# A nanobody at the surface of a DUF192 protein

A tryptophan in a loop just past the end of a strand was the landmark of this binding site. In the starting model, the nanobody's third binding loop, CDR3, leaned on that residue and hydrogen-bonded to it. The target was a DUF192 domain-containing protein from Spirochaetota.

Target sequence: MALSCSAQSANKDDPNKPNPTLKTLTLAAGDVKVEAEVAATELERNRGLMFRKTLKDGKGMLFVFEADQKVAFWMKNTSLPLSLAYISSDGRILQILDLQPFSEQSRPSERSVRYALEVPQGWFSRVGLKVGDTFEIPALK

Starting nanobody: QLQLVESGGGLVQAGGSMRLSCAASRNVPLYYDGWHRQAPGKQRELVAKIEGGSIYYADSVKGRFTISRDNTKNTVYLQMNSLKVEDTAVYYCAARFPGSRPMYWGQGTQVTVSS

A model of the two together, with the target as the first chain:
């Protein structure tokens, strides 16, 4: 069963292609802003930033889970050096991890999370964000 | 979204057997199925996994534990035989779709092995 929940959209579910450009949200943590593509469907979350070639400071991808969930990420098929923040439902940064390109090491959340935010590696440090800081995340519609 | 629910944990005497189940909420192909455990005061460790069709066991459980999957029930099992007190832990299942960035985890089920 190679096709997961995307049988209705089989010609869009190519595991060897990046996500299309996804709808964005602006997230704010104090004076810091990031424009994040929103990966909210299962297919969008599954692909994430795989096969993407560029991601600039101030841009990212926000993974939105349908409920609080323990998860782990790996960097299979992901050439971009990334940092990952695991984020609770109230927007609080719980963990920040650096992810190495192409690493198949699973990097788990220590707690259930509602969101994961991927940004260029080192970005959180460059803008002064740390564990405990809170993002304002607009409601999804 | 894939949800995983562990069951089958509880209290068992040393030398006994126990079967853990991890039911997935959807009948979809998975690239990874695994069991991890965390004993009090220790880090979570991999116990057994099925990854890309290959099966692996931690050295501490080889010959005693067997991981298997029943695709008709969307369930992964961990058969634990010859249980030892040091197998006492919370056991977590984890699963990942083929070609997928996130891996999903269950809430955990307690296994307590008494002497």
């Amino acid at each position: 069963m190679a096709l997961s929940c995307s049988a209705q959209s089989a010609n869009k579910d190519d595991p060897n292609k990046p996500n299309p450009t996804l709808k964005t949200l602006t997230l704010a943590a104090g004076d810091v802003k990031v424009e994040a593509e929103v990966a909210a469907t299962e297919l969008e979350r599954n692909r994430g930033l795989m096969f993407r070639k560029t991601l600039k400071d101030g841009k990212g991808m926000l993974f939105v889970f349908e409920a609080d969930q323990k998860v782990a990420f790996w960097m299979k098929n992901t050439s971009l050096p990334l940092s990952l923040a695991y984020i609770s439902s109230d927007g609080r940064i719980l963990q920040i991890l650096d992810l190495q390109p192409f690493s198949e090491q699973s990097r788990p959340s220590e707690r259930s999370v509602r969101y994961a935010l991927e940004v260029p590696q080192g970005w959180f440090s460059r803008v002064g964000l740390k564990v405990g800081d809170t993002f304002e995340i607009p409601a999804l519609k | 979204q894939l949800q995983l629910v562990e069951s089958g944990g509880g209290l068992v005497q040393a030398g006994g057997s126990m079967r853990l189940s991890c039911a997935a909420s959807r009948n979809v192909p998975l690239y990874y199925d695994g069991w991890h455990r965390q004993a009090p005061g220790k880090q979570r460790e991999l116990v057994a996994k099925i990854e890309g069709g290959s099966i692996y066991y931690a050295d501490s459980v080889k010959g005693r534990f067997t991981i298997s999957r029943d695709n008709t029930k969307n369930t992964v099992y961990l058969q634990m035989n010859s249980l030892k007190v040091e197998d006492t832990a919370v056991y977590y299942c984890a699963a990942r779709f083929p070609g997928s960035r996130p891996m999903y985890w269950g809430q955990g089920t307690q296994v307590t092995v008494s002497s």

Every structure and outcome here came from computation, with no measured affinity behind any of them. Residues are numbered sequentially along each chain, without an antibody numbering scheme.

That tryptophan, Trp74, followed a short target strand running from Val71 to Phe73. Nearby, a target helix presented Glu42, Arg45 and Asn46, and another strand supplied the negative charge of Glu118. The nanobody reached across this surface mainly with residues 96 to 105. Each round tested one replacement in the nanobody against the baseline, meaning the best design up to that point.

## The CDR3 tip and the neighbouring strand

Round 1 tried R101Y at the tip of CDR3, and predicted binding was reduced. The binder's Arg101 had formed a salt bridge with the target's Glu118, rested against Met50 and Phe73, and made hydrogen bonds to the backbones of Asn46 and Trp74. With tyrosine there, the model could not place the nanobody reliably. A rigid, neutral ring cannot pair with a carboxylate the way arginine does, which may explain the loss. Arg101 stayed.

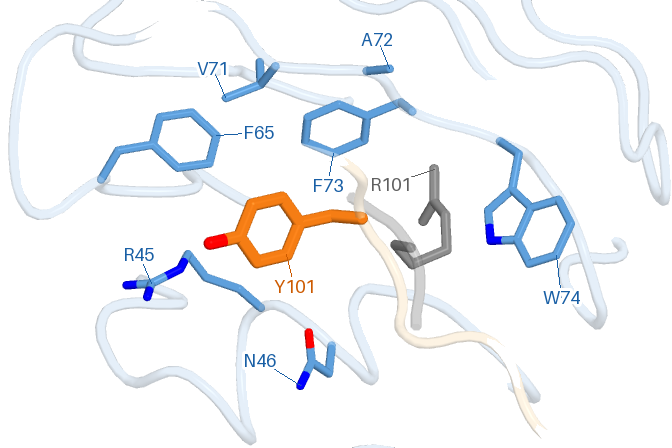
R101Y near target residues including Asn46, Phe73 and Trp74, with the old side chain in gray, the new one in orange and the target in blue. In every panel, a dashed line is a polar contact in that particular model; the discussion ignores those that don't recur across predictions.

Round 2 tried M103S, two residues further along CDR3, and predicted binding was greatly improved. Methionine and serine made the same backbone-to-backbone hydrogen bond with the target's Ala72. The differences appeared elsewhere: the binder's framework residue Gln107 gained contact with the target's Lys70 and a hydrogen bond to Ser112, while the binder's Ser100 lost its hydrogen bond to the target's Asn46.

Because position 103 held on through its main chain, a long side chain may simply have been in the way, and a small polar one may have let the segment settle better against the strand. M103S entered the baseline.

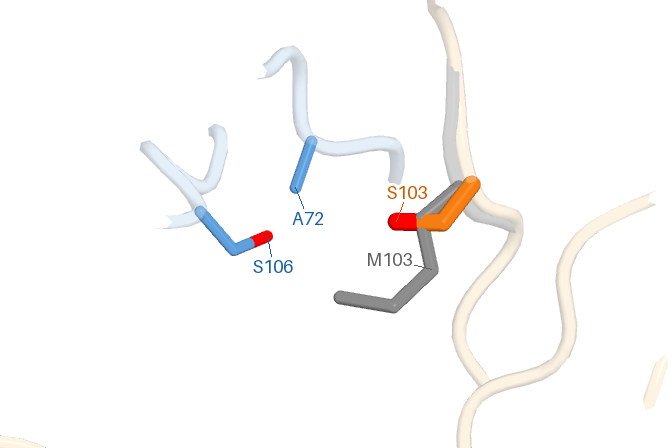
M103S beside the target's Ala72 and Ser106.

In round 3, R101K left predicted binding essentially unchanged. Lysine kept the salt bridge to the target's Glu118, the packing against Met50 and Phe73, the backbone pairing with Asn46 and a hydrogen bond to the backbone of Trp74. It gave up the main-chain pairing with Trp74 and the packing against Asn46, but reached the target's Phe63 and hydrogen-bonded to Thr78. Elsewhere, the binder's Gln107 stopped resting on the target's Lys70.

The even trade suggested that a positive charge on a long, flexible stalk mattered more than arginine's exact shape. The baseline kept Arg101.

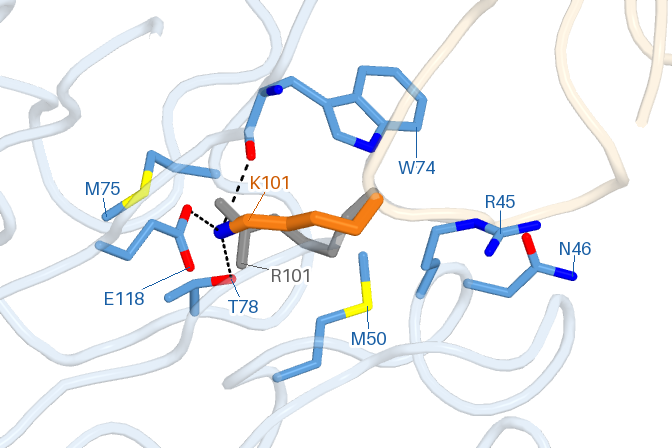
R101K among target residues including Asn46, Met50, Trp74, Thr78 and Glu118.

Round 4 applied R101Y to the baseline that now carried Ser103, and it came out far behind in the prediction. No dependable bound arrangement emerged to succeed arginine's network with the target's Asn46, Met50, Phe73, Trp74 and Glu118. Set beside the tolerated lysine, this pointed to the lost charge, the ring's bulk, or both.

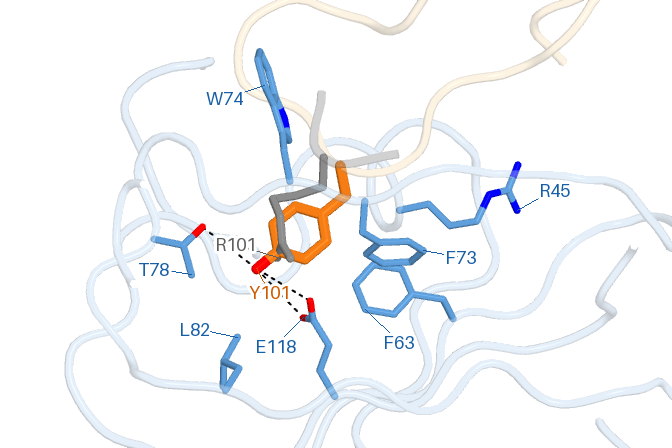
R101Y with the target's Phe63, Phe73, Trp74, Thr78 and Glu118 among the residues drawn.

Round 5 introduced S103R, and the predicted effect was strongly negative. The binder's Ser103 had paired its backbone with the target's Ala72, whereas the arginine variant had no trustworthy placement. Arginine offers the same backbone groups, so the side chain was the likely problem. Both long residues seen here, methionine and arginine, trailed serine, consistent with limited room beside the strand. Ser103 was retained.

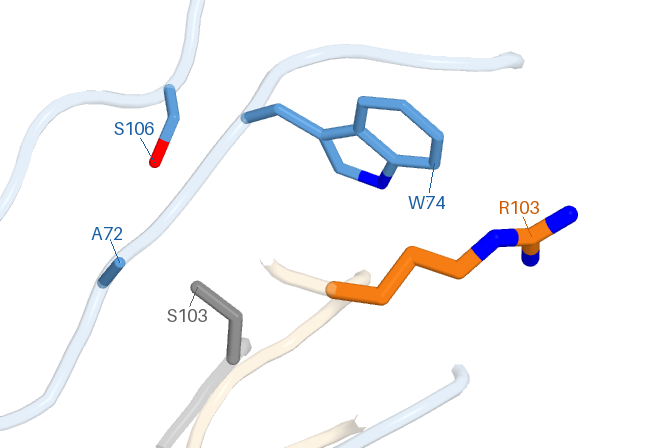
S103R next to the target's Ala72, Trp74 and Ser106.

With P102N in round 6, the nanobody became much less likely to bind, by the model. Pro102 of CDR3 had nestled against Arg45 on the target's helix and Phe73 on its strand. After the replacement, the complex was too uncertain for contacts to be read. Proline provides a compact nonpolar surface and restricts the backbone, so flexible, polar asparagine probably cost packing, loop shape or some of each. The proline remained.

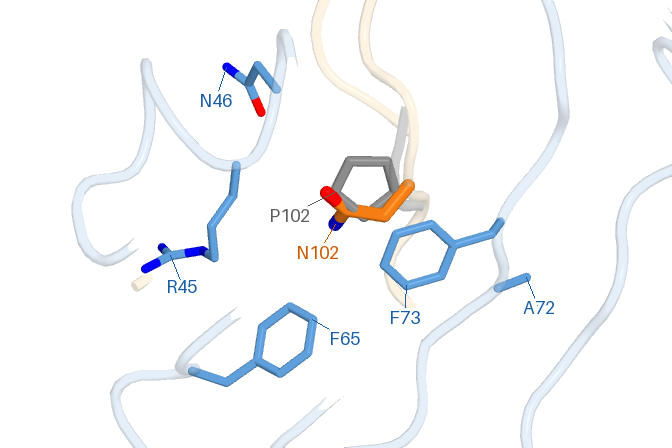
P102N near the target's Arg45, Asn46, Phe65, Ala72 and Phe73.

## Against the target's Trp74 and Asn46

Round 7 made the replacement R96L near the start of CDR3, which was predicted to be very harmful. Arg96 had lain against the target's Trp74, and leucine did so too. Nearby, the binder's Ser100 regained its hydrogen bond to the target's Asn46, while the binder's Arg101 lost its packing against that residue.

Those small shifts did not readily explain so large a drop. One possibility is that arginine's flat, charged end interacted favorably with the tryptophan ring, a cation–π attraction that leucine cannot supply. The baseline kept Arg96.

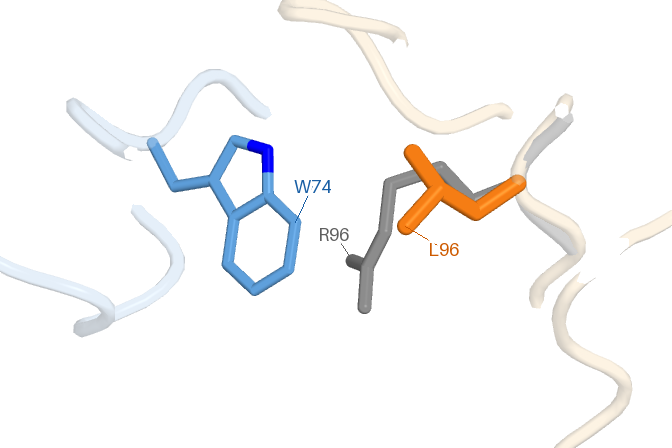
R96L beside the target's Trp74.

In round 8, S100I sharply reduced predicted binding. Ser100 of CDR3 had sat against the target's Asn46 and used its backbone to hydrogen-bond to Trp74. The model found no convincing way to seat the isoleucine variant. Isoleucine branches close to the main chain and is nonpolar, so it may have crowded the turn or made a poor neighbour for an asparagine.

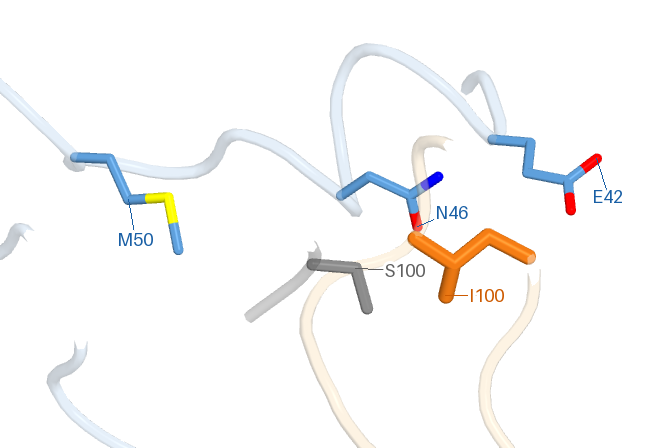
S100I, with the variant overlaid on the baseline's pose, near the target's Glu42, Asn46 and Met50.

Round 9 tested S100E, and it too fell far behind in the prediction. Serine's contacts with the target's Asn46 and Trp74 gave way to an uncertain binding mode. Glutamate is polar, so greasiness alone could not account for both results at this position. Extra size was the shared feature, with negative charge a possible further burden. Ser100 stayed.

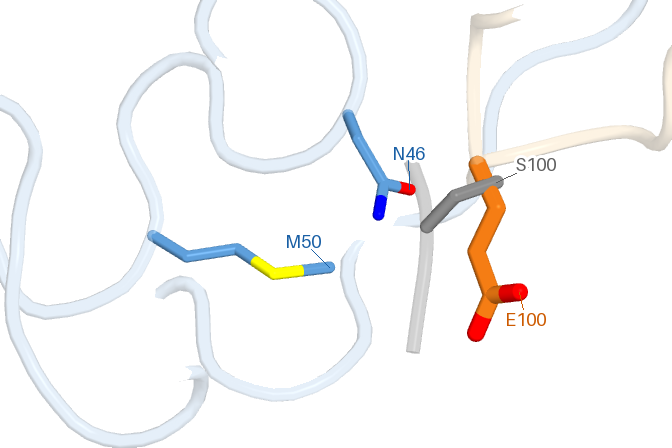
S100E beside the target's Asn46 and Met50.

## Aromatic side chains in CDR3 and CDR1

Round 10 brought Y104F at the end of CDR3, with a strongly negative predicted effect. Tyr104 had fitted against the target's Phe65, Gln69 and Val71, but the phenylalanine variant could not be positioned with confidence.

The replacement removed only a hydroxyl group. Tyr104 had hydrogen-bonded to the target's Arg45 in the starting design, which hinted at a polar role for that group. However, the bond was not among the baseline's contacts, so the explanation remained tentative. Tyr104 was kept.

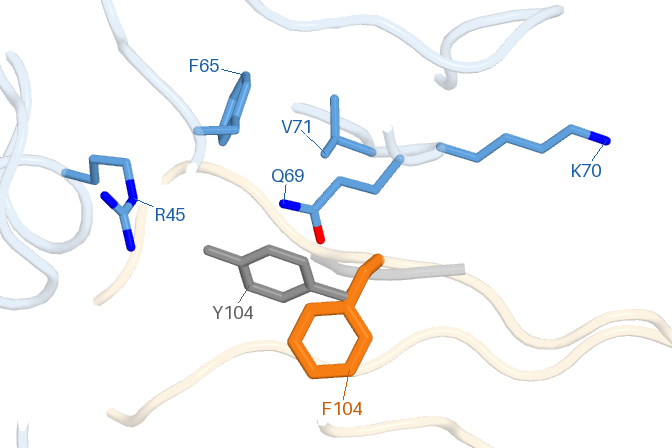
Y104F among the target's Arg45, Phe65, Gln69, Lys70 and Val71.

Round 11 brought Y32W in CDR1, and predicted binding was improved. Neither tyrosine nor tryptophan touched the target consistently. Elsewhere, the backbone of the binder's Leu2 gained a hydrogen bond to the target's Gln69, and the binder's Gln107 lost its packing against the target's Lys70.

Any benefit was therefore probably indirect. The larger ring might have supported the nanobody's own loops, although the contacts did not establish that. Y32W joined M103S in the baseline.

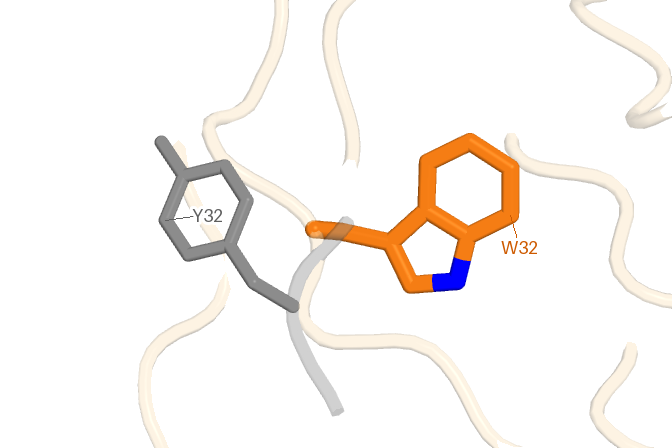
Y32W, with no target residue near enough to be drawn.

## CDR3 around the target's Trp74, Asn46 and Glu118

In round 12, R96M made the new baseline much less likely to bind, by the model. Methionine lay against the target's Trp74 as arginine had, while the binder's Gln1 lost a hydrogen bond to the backbone of the target's Ala67. Methionine is long and flexible but uncharged. Together with the leucine result, this suggested that merely touching the tryptophan was not enough, and Arg96 stayed.

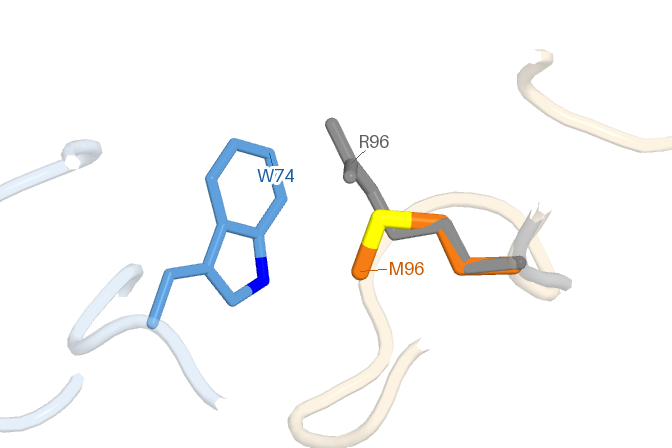
R96M next to the target's Trp74.

Round 13 tried R96F, and predicted binding was greatly reduced. An aromatic ring could in principle have taken over arginine's contact with the target's Trp74, but the model did not settle on a credible complex. Every replacement tried here removed the charged guanidinium group, making its loss the simplest common explanation. The baseline was left as it was.

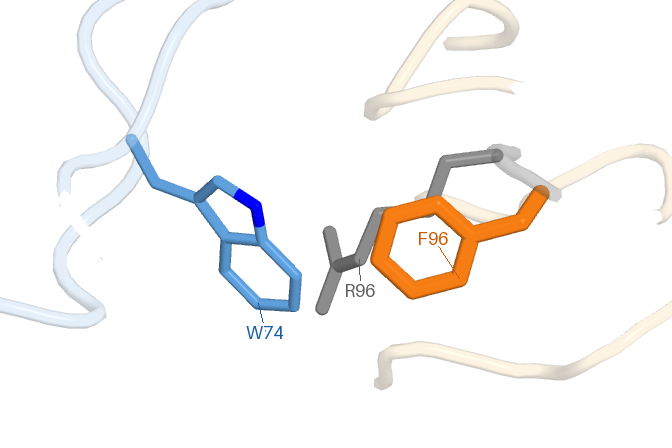
R96F alongside the target's Trp74.

S100D, in round 14, was predicted to be very harmful. Where serine had touched the target's Asn46 and hydrogen-bonded to Trp74, aspartate left the nanobody's placement unresolved. Aspartate is shorter than glutamate but still larger than serine, so the result fitted the idea of a tight turn, without separating size from charge. Ser100 was retained.

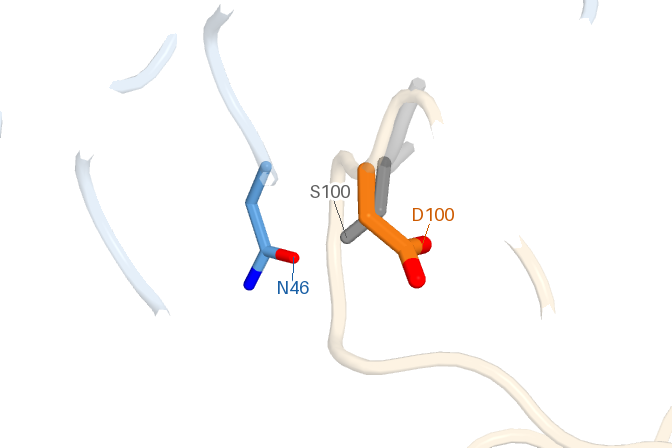
S100D beside the target's Asn46.

Round 15 tested R101F, which came out far behind in the prediction. Arginine had linked the target's Asn46, Met50, Phe73, Trp74 and Glu118, and the phenylalanine variant yielded no reliable interface to compare. A nonpolar ring might seem a good partner for Met50 and Phe73, but it offers no charge to Glu118. Like tyrosine, it probably lacked the charge and flexibility that lysine had preserved. Arg101 stayed.

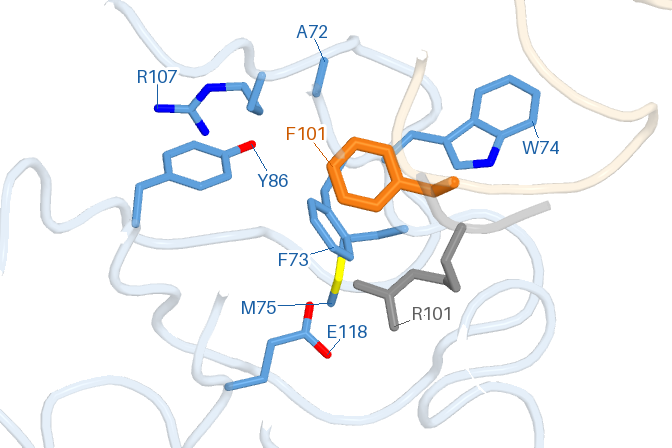
R101F, with the variant overlaid on the baseline's pose, near target residues including Phe73, Trp74, Met75 and Glu118.

## The interface as a whole

The best design of the series carried Y32W+M103S. Its predicted binding was greatly improved over the start, and its interface was modelled with moderate confidence.

Final nanobody: QLQLVESGGGLVQAGGSMRLSCAASRNVPLYWDGWHRQAPGKQRELVAKIEGGSIYYADSVKGRFTISRDNTKNTVYLQMNSLKVEDTAVYYCAARFPGSRPSYWGQGTQVTVSS

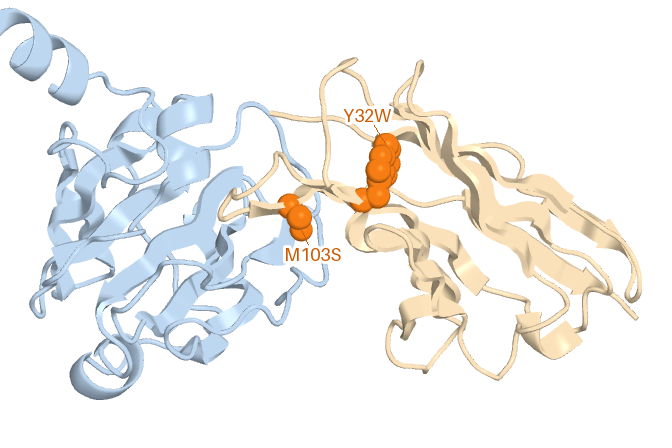
The whole final complex, with the target in pale blue, the binder in pale orange and the changed side chains, Trp32 and Ser103, as orange spheres.

The predictions favored a binder whose CDR3 carried the interface, with the backbones of residues 103 and 105 paired to the target's Ala72 and Lys70. Binder position 101 called for a long, positive side chain, arginine or lysine, to meet the target's Glu118, and position 96 did best with arginine against the target's Trp74. Around these, the model preferred small serines at 100 and 103, proline at 102, and tyrosine with its hydroxyl intact at 104. Tryptophan was favored at 32, away from direct contact.

What the predictions advised against in the binder was an aromatic ring at 101, a neutral hydrophobic residue at 96, a bulkier or acidic residue at 100, and a long side chain at 103, along with asparagine at 102 and even the modest step from tyrosine to phenylalanine at 104.